# Substitutions in a minibinder against an AraC family regulator

The target was an AraC family transcriptional regulator from Bacillota, possibly a single domain of it.

Target sequence: MSVFMFLASDKPLKEVKSSYEGDLNKIEISNNMYYSTSYAKDYSDKKYFSGLHWISAKLSAGQFINYLKEQLEVLNEIEIWNMWLESYGLASIKSVHISEVNINDFEFLDGSADTPICLIVKK

Starting binder sequence: MDLSEAEELDAFLRAQEDALEAFLARQKDDDSRLTARKNLRIIRRLRRLVAAVANGRASDTDLRRFQAFRRRFRRNGPSSFLRFLDRLARQ

Structure prediction before any mutation:
Amino acid sequence: MSVFMFLASDKPLKEVKSSYEGDLNKIEISNNMYYSTSYAKDYSDKKYFSGLHWISAKLSAGQFINYLKEQLEVLNEIEIWNMWLESYGLASIKSVHISEVNINDFEFLDGSADTPICLIVKK
Amino acid sequence: MDLSEAEELDAFLRAQEDALEAFLARQKDDDSRLTARKNLRIIRRLRRLVAAVANGRASDTDLRRFQAFRRRFRRNGPSSFLRFLDRLARQ
């Protein structure tokens, strides 16, 4: 089963392309979400959306935190969403300051849930 | 599409909107206020979607989104919304 994860932001995010198949720590971030954008717009009023792919939060947390720190140099916050593409319902939402974000916050996102999950990382 | 079903869904969503507005009005905690505000936006967008379907003004994309919402609502009933509000009230 595929969970749909995406980032939402007020400015375009830097893409991250896969380096090779065996890198278990890799993240992939793509600014093209095609038709999935219409589902994201029900949940977020941000202007830009990027698909996020990782094997697990435990493996990718360090790379992802560094990525977020870089993006938050020019953004005030980034929303990180995890939902089923056709899931509609009220969202579980948490926020955290970038200086305090840790693996447990991303494990909150990595859960399999019937309802949307959102972590807001603030500068 | 059954107009009485759309009216039923809107009435339910309005009740949830009212409950969240009441919750927001009494909350001082920043995270609880953020959660309530974001979920109010979600409910208001769903109500607009239901209204567009009921009025015959829904695009093909709107119809697909409405069918996805209806499938979830039929599958779980209103209980997923009620459990969420109960969790907020306990915070």

All structures and outcomes here were computed, and none has been tested experimentally.

## Step 1: I42M + L46W

I42M + L46W, both in binder helix 2, scored above the starting design and became the incumbent. Ile42 had packed against target Tyr43, and the longer Met42 also reached Asp42 and Leu90. Leu46 had only grazed target Tyr88, whereas Trp46 rested against Asp42. The larger side chains probably filled the interface better, though their separate contributions were not resolved.

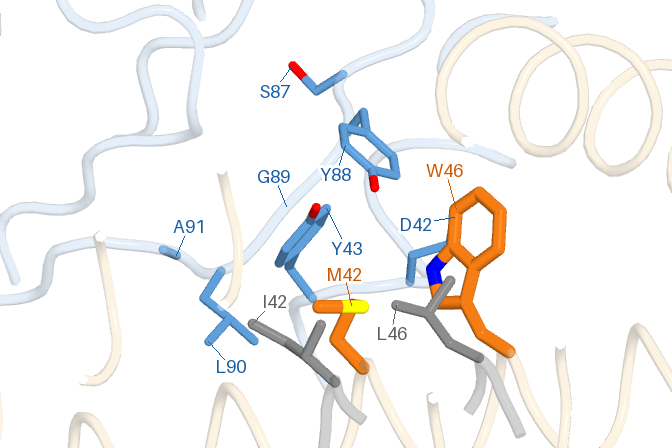
I42M + L46W near target Asp42, Tyr43, Tyr88 and Leu90, with old side chains gray, new ones orange and target residues blue. In every panel, a dashed line is a polar contact in that particular model; some don't hold up in repeat predictions, and the text doesn't count them.

## Step 2: R41G + M42Q

R41G + M42Q scored below the incumbent, and no reliable bound arrangement was predicted. In helix 2, binder Arg41 had formed a salt bridge with target Asp45 and hydrogen bonds to the Lys41 and Ser44 backbone. Polar glutamine may have been a poor replacement for Met42 against target Tyr43 and Leu90, but neither substitution was isolated.

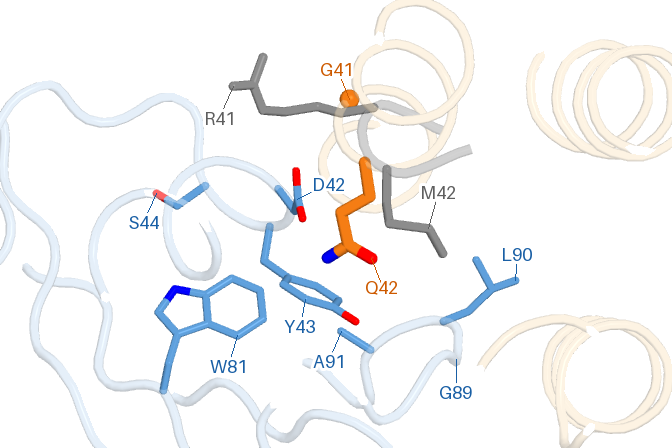
R41G + M42Q with target Asp42, Tyr43, Ser44 and Leu90.

## Step 3: R41V

R41V scored level with the incumbent and was not kept. Valine gave up the arginine's salt bridge and hydrogen bonds and only brushed target Asp45. Elsewhere, binder Leu20 gained contact with target Leu90, while binder Arg45 and Arg72 each lost a contact. The polar interactions of Arg41 thus appeared dispensable.

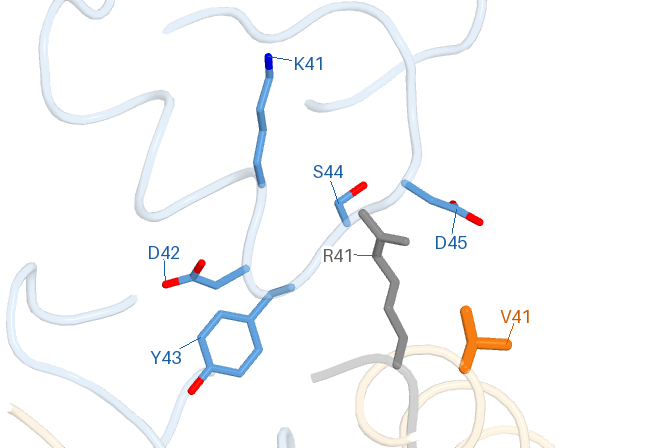
R41V beside target Lys41, Ser44 and Asp45.

## Step 4: R72K

R72K, in helix 3, left the standing essentially unchanged, and the incumbent stayed. Binder Arg72 had hydrogen-bonded to the backbone of target Glu86 and lain along the loop from Glu86 to Tyr88. Lys72 made only faint contact there, so another long, positively charged side chain seemed sufficient in this design.

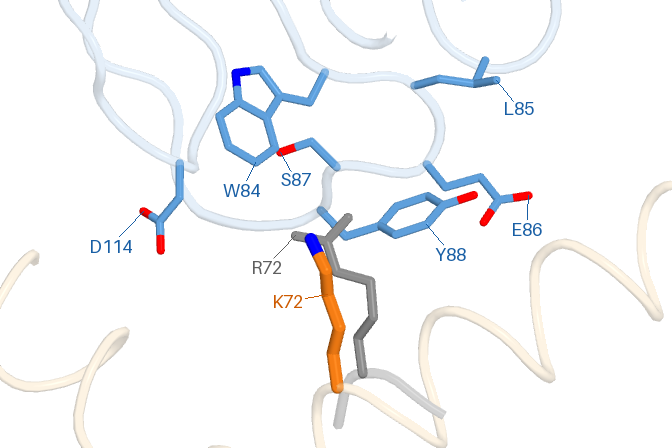
R72K at target Glu86, Ser87 and Tyr88.

## Step 5: T35V + R45L

T35V + R45L, both in helix 2, scored far below the incumbent, with no dependable placement on the target. Binder Thr35 had hydrogen-bonded to the backbone of target Ile93. Binder Arg45 had bonded to the target's Lys41 backbone and formed a salt bridge with Asp42. Valine and leucine side chains cannot make such bonds, so either loss could have been responsible.

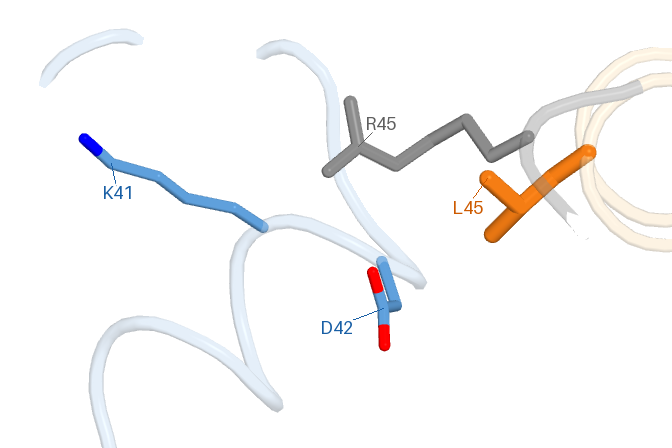
R45L beside target Lys41 and Asp42.

## Step 6: A68E + R72H

A68E + R72H scored on a par with the incumbent and was set aside. In helix 3, Glu68 kept the alanine's contact with target Glu86 and added hydrogen bonds to Tyr39 and Tyr88, but brought two negative charges together. His72 bonded to the backbone of target Tyr88 in place of Glu86. Binder Trp46 also gained contacts with target Asp42 and Tyr88. Repulsion may have offset these additions.

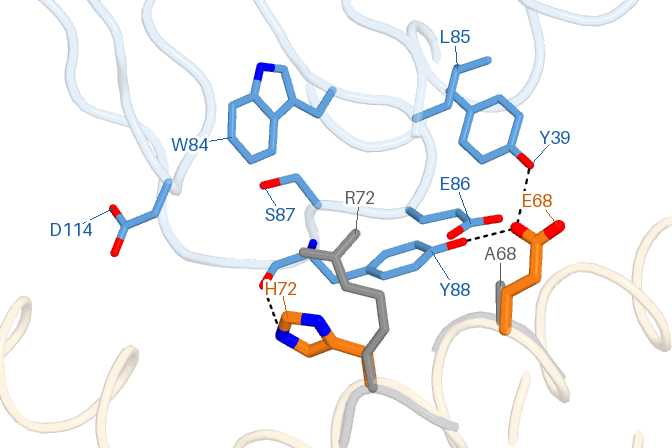
A68E + R72H with target Tyr39, Glu86 and Tyr88.

## Step 7: S80E

S80E, in helix 4, scored far above the incumbent and replaced it. Ser80 had lightly touched target Tyr88, and Glu80 was equally peripheral, near Leu90 and Thr115, so direct contacts did not explain the gain. Around target Tyr88, binder Leu13 and Met42 gained packing and Gln16 a hydrogen bond, while Arg72 and Phe81 stopped packing there. Arg72 also lost its bond to target Glu86. The effect may therefore have been indirect.

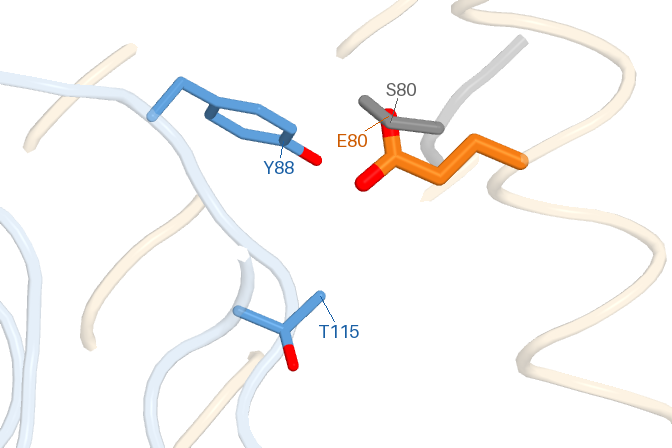
S80E near target Tyr88 and Thr115.

## Step 8: R64A + F81L

With R64A + F81L, the design scored far below the incumbent. In helix 3, Arg64 had been marginally in contact with target Glu86, as Ala64 was with Tyr39. In helix 4, Leu81 still met target Leu90, as Phe81 had. Binder Leu13 and Gln16 lost their contacts with target Tyr88, and Asn39 its packing on Ala91. A smaller hydrophobic side chain or the lost charge could have mattered, but the contacts did not settle which.

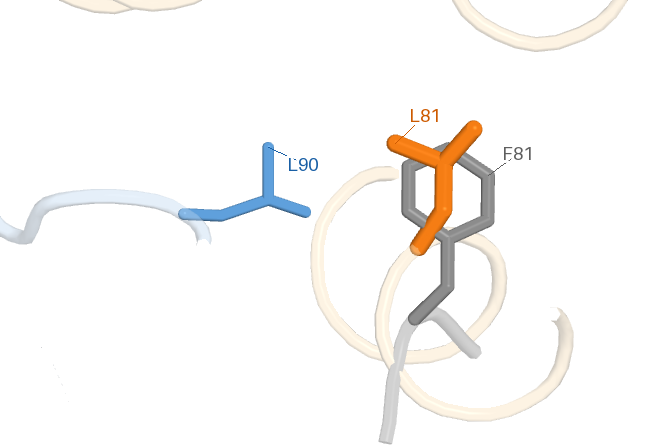
F81L against target Leu90.

## Step 9: R72F

R72F alone scored far below the incumbent, in which binder Arg72 hydrogen-bonded to the backbone of target Tyr88 and Asp114. Phe72 lay against Tyr88 and Gly89 but could not donate those bonds, and binder Leu13 and Gln16 lost contact with Tyr88. Since lysine and histidine had been tolerated before S80E, the site seemed to need a polar side chain, though not necessarily arginine.

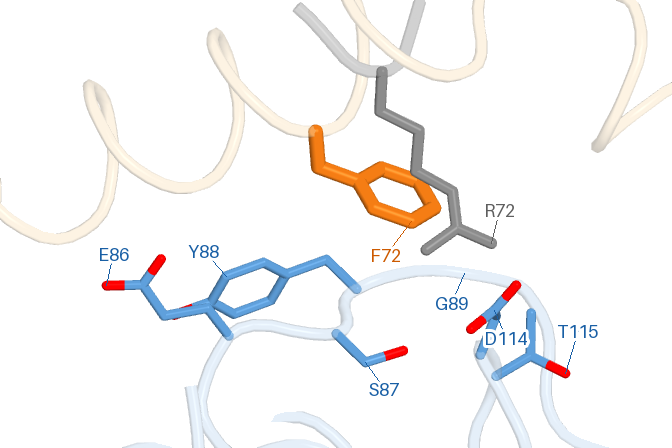
R72F with target Tyr88, Gly89 and Asp114.

## Step 10: T35V + R72F

T35V + R72F also scored far below the incumbent, and the prediction gave no credible binding mode. The pair removed the side chains that bonded to the backbone of target Ile93, Tyr88 and Asp114. R72F alone had still docked, whereas neither design containing Val35 did so reliably. This suggested that the hydroxyl of binder Thr35 helped position the binder.

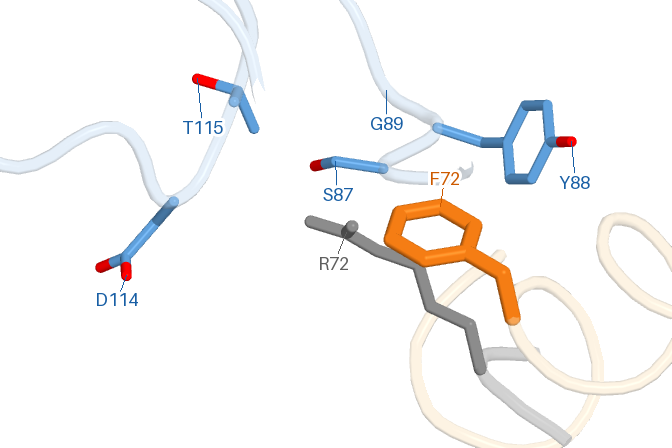
R72F near target Ser87, Tyr88 and Asp114.

## Step 11: R41G + F69M

R41G + F69M scored above the incumbent and was carried forward. Arg41 had contacted the target from Lys41 to Asp45, while Gly41 made no persistent contact. In helix 3, Met69 took over the packing of Phe69 on target Tyr88.

The binder also shifted. Its Met42 gained contact with target Ala91, and Trp46 packed against target Asp42 and bonded to its backbone. Binder Leu13 and Gln16 left target Tyr88, and Asp31 lost a hydrogen bond to target Ser95. Either substitution might have allowed this reseating. That glycine was accepted here pointed to M42Q as the likelier problem in step 2.

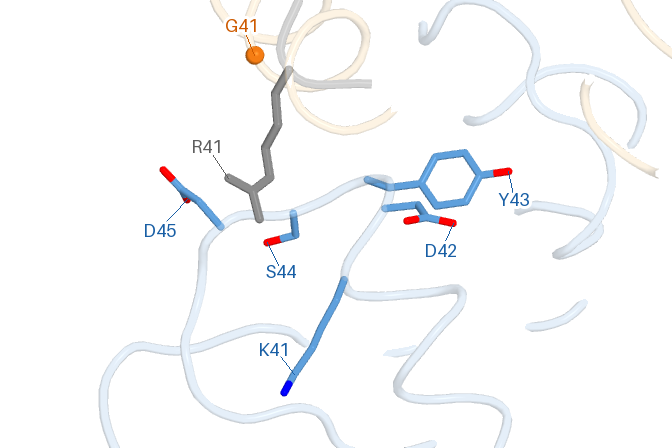
R41G beside target Lys41, Ser44 and Asp45.

## Step 12: R72F

On the new incumbent, R72F again scored far below its parent. Binder Arg72 had now been bonding to the backbone of target Ser87 and Asp114, whereas Phe72 only packed along Ser87, Tyr88 and Gly89. Binder Met42 and Ile43 gained contact with target Leu90, but Thr35, Asn39 and Trp46 each lost an interaction. Added hydrophobic contact apparently could not compensate.

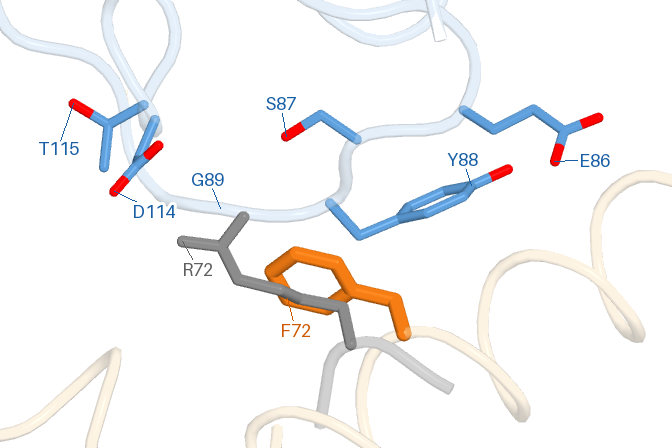
R72F with target Ser87, Tyr88, Gly89 and Asp114.

## Step 13: D10E + R72F

D10E + R72F scored far below the incumbent. Position 10, in helix 1, had no lasting target contact with either acidic residue. Phe72 again traded hydrogen bonds for packing, and binder Arg65 and Ala68 stopped packing against target Tyr88. R72F was probably enough to account for the drop.

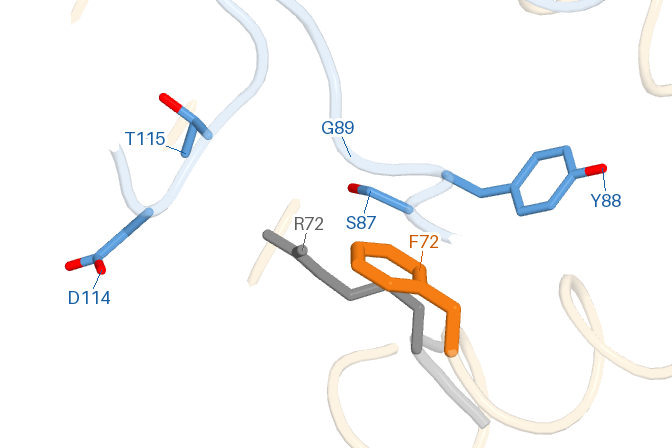
R72F at target Ser87, Tyr88 and Asp114.

## Step 14: F12W

F12W scored about the same as the incumbent and was not adopted. Neither aromatic side chain at this helix 1 position engaged the target consistently, which probably explained the lack of effect.

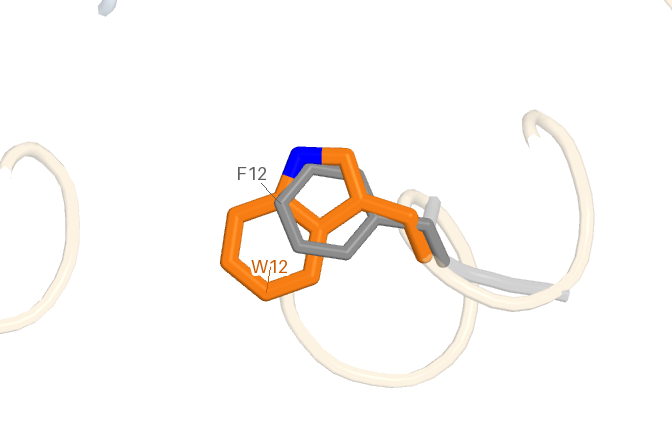
F12W, with no target residue close enough to draw.

## Step 15: L34F + R72F

The pair L34F + R72F scored far below the incumbent. In helix 2, Phe34 covered the same target strand residues as Leu34, Ile93 and Ile120. Phe72 lacked the bonds to target Ser87 and Asp114, and binder Asn39 again lost its packing on Ala91. The large effect of R72F obscured any contribution from L34F.

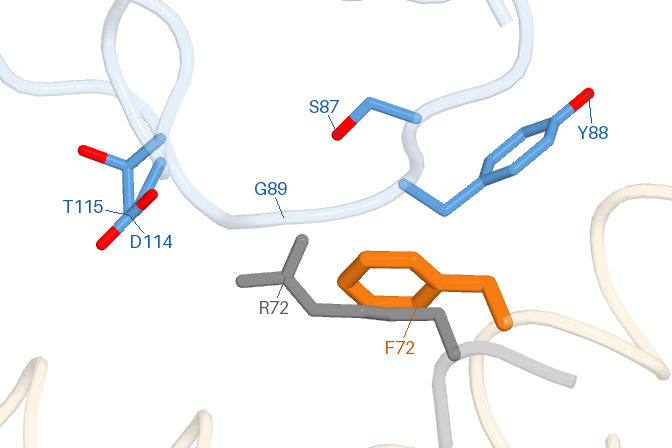
R72F beside target Ser87, Gly89 and Asp114.

## Step 16: A19G + R72F

A19G + R72F scored far below the incumbent. Neither Ala19 nor Gly19, in helix 1, made steady target contact. Phe72 again packed on the target loop without hydrogen bonding, and binder Trp46 lost contact with target Tyr43. Glycine can weaken a helix, but the result resembled R72F alone.

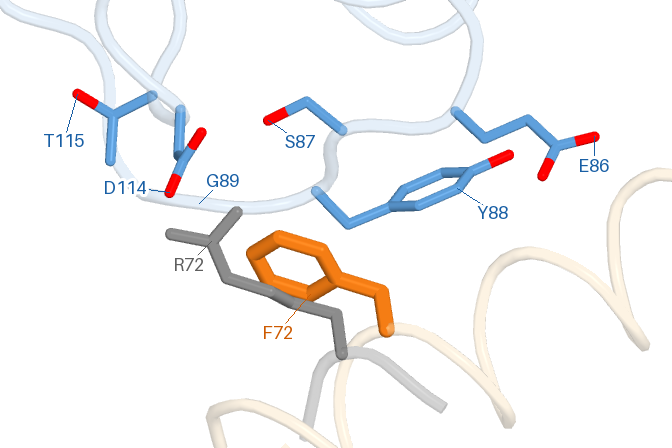
R72F with target Ser87, Tyr88 and Asp114.

## Best design and what the predictions favored

The best design came from step 11 and carried R41G + I42M + L46W + F69M + S80E. It scored far above the start, with a confidently predicted interface.

Final binder sequence: MDLSEAEELDAFLRAQEDALEAFLARQKDDDSRLTARKNLGMIRRWRRLVAAVANGRASDTDLRRFQAMRRRFRRNGPSEFLRFLDRLARQ

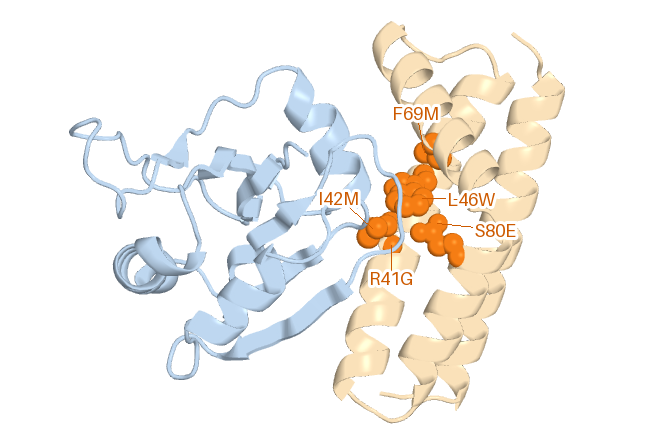
The final complex, with the target pale blue, the binder pale orange and side chains that differ from the start as orange spheres.

The predictions favored hydrophobic cover across the target. Binder Leu34 lay on Ile93 and Ile120, Met42 and Trp46 on Tyr43, Trp46, Ala68 and Met69 on Tyr88, and Phe81 and Phe84 on Leu90.

Around that cover, the favored design hydrogen-bonded to the target backbone: binder Thr35 to Ile93, Asn39 to Ala91, Arg45 to Lys41 through Tyr43, and Arg72 to Ser87 and Asp114. Positive side chains met the target's acids, with binder Lys38 at Glu79, Arg65 at Asp42, and Arg64 and Arg71 at Glu86, although most of these contacts were never varied alone. Glutamate was strongly favored over serine at binder position 80 for unclear reasons, and position 41 did not need arginine.

The clearest substitution to avoid was phenylalanine at binder position 72, followed by valine at 35. Gln42, Leu45, Ala64 and Leu81 were suspect only as members of pairs. Overall, the predictions favored a binder that covered the target's hydrophobic residues while keeping hydrogen-bonding side chains opposite its exposed backbone.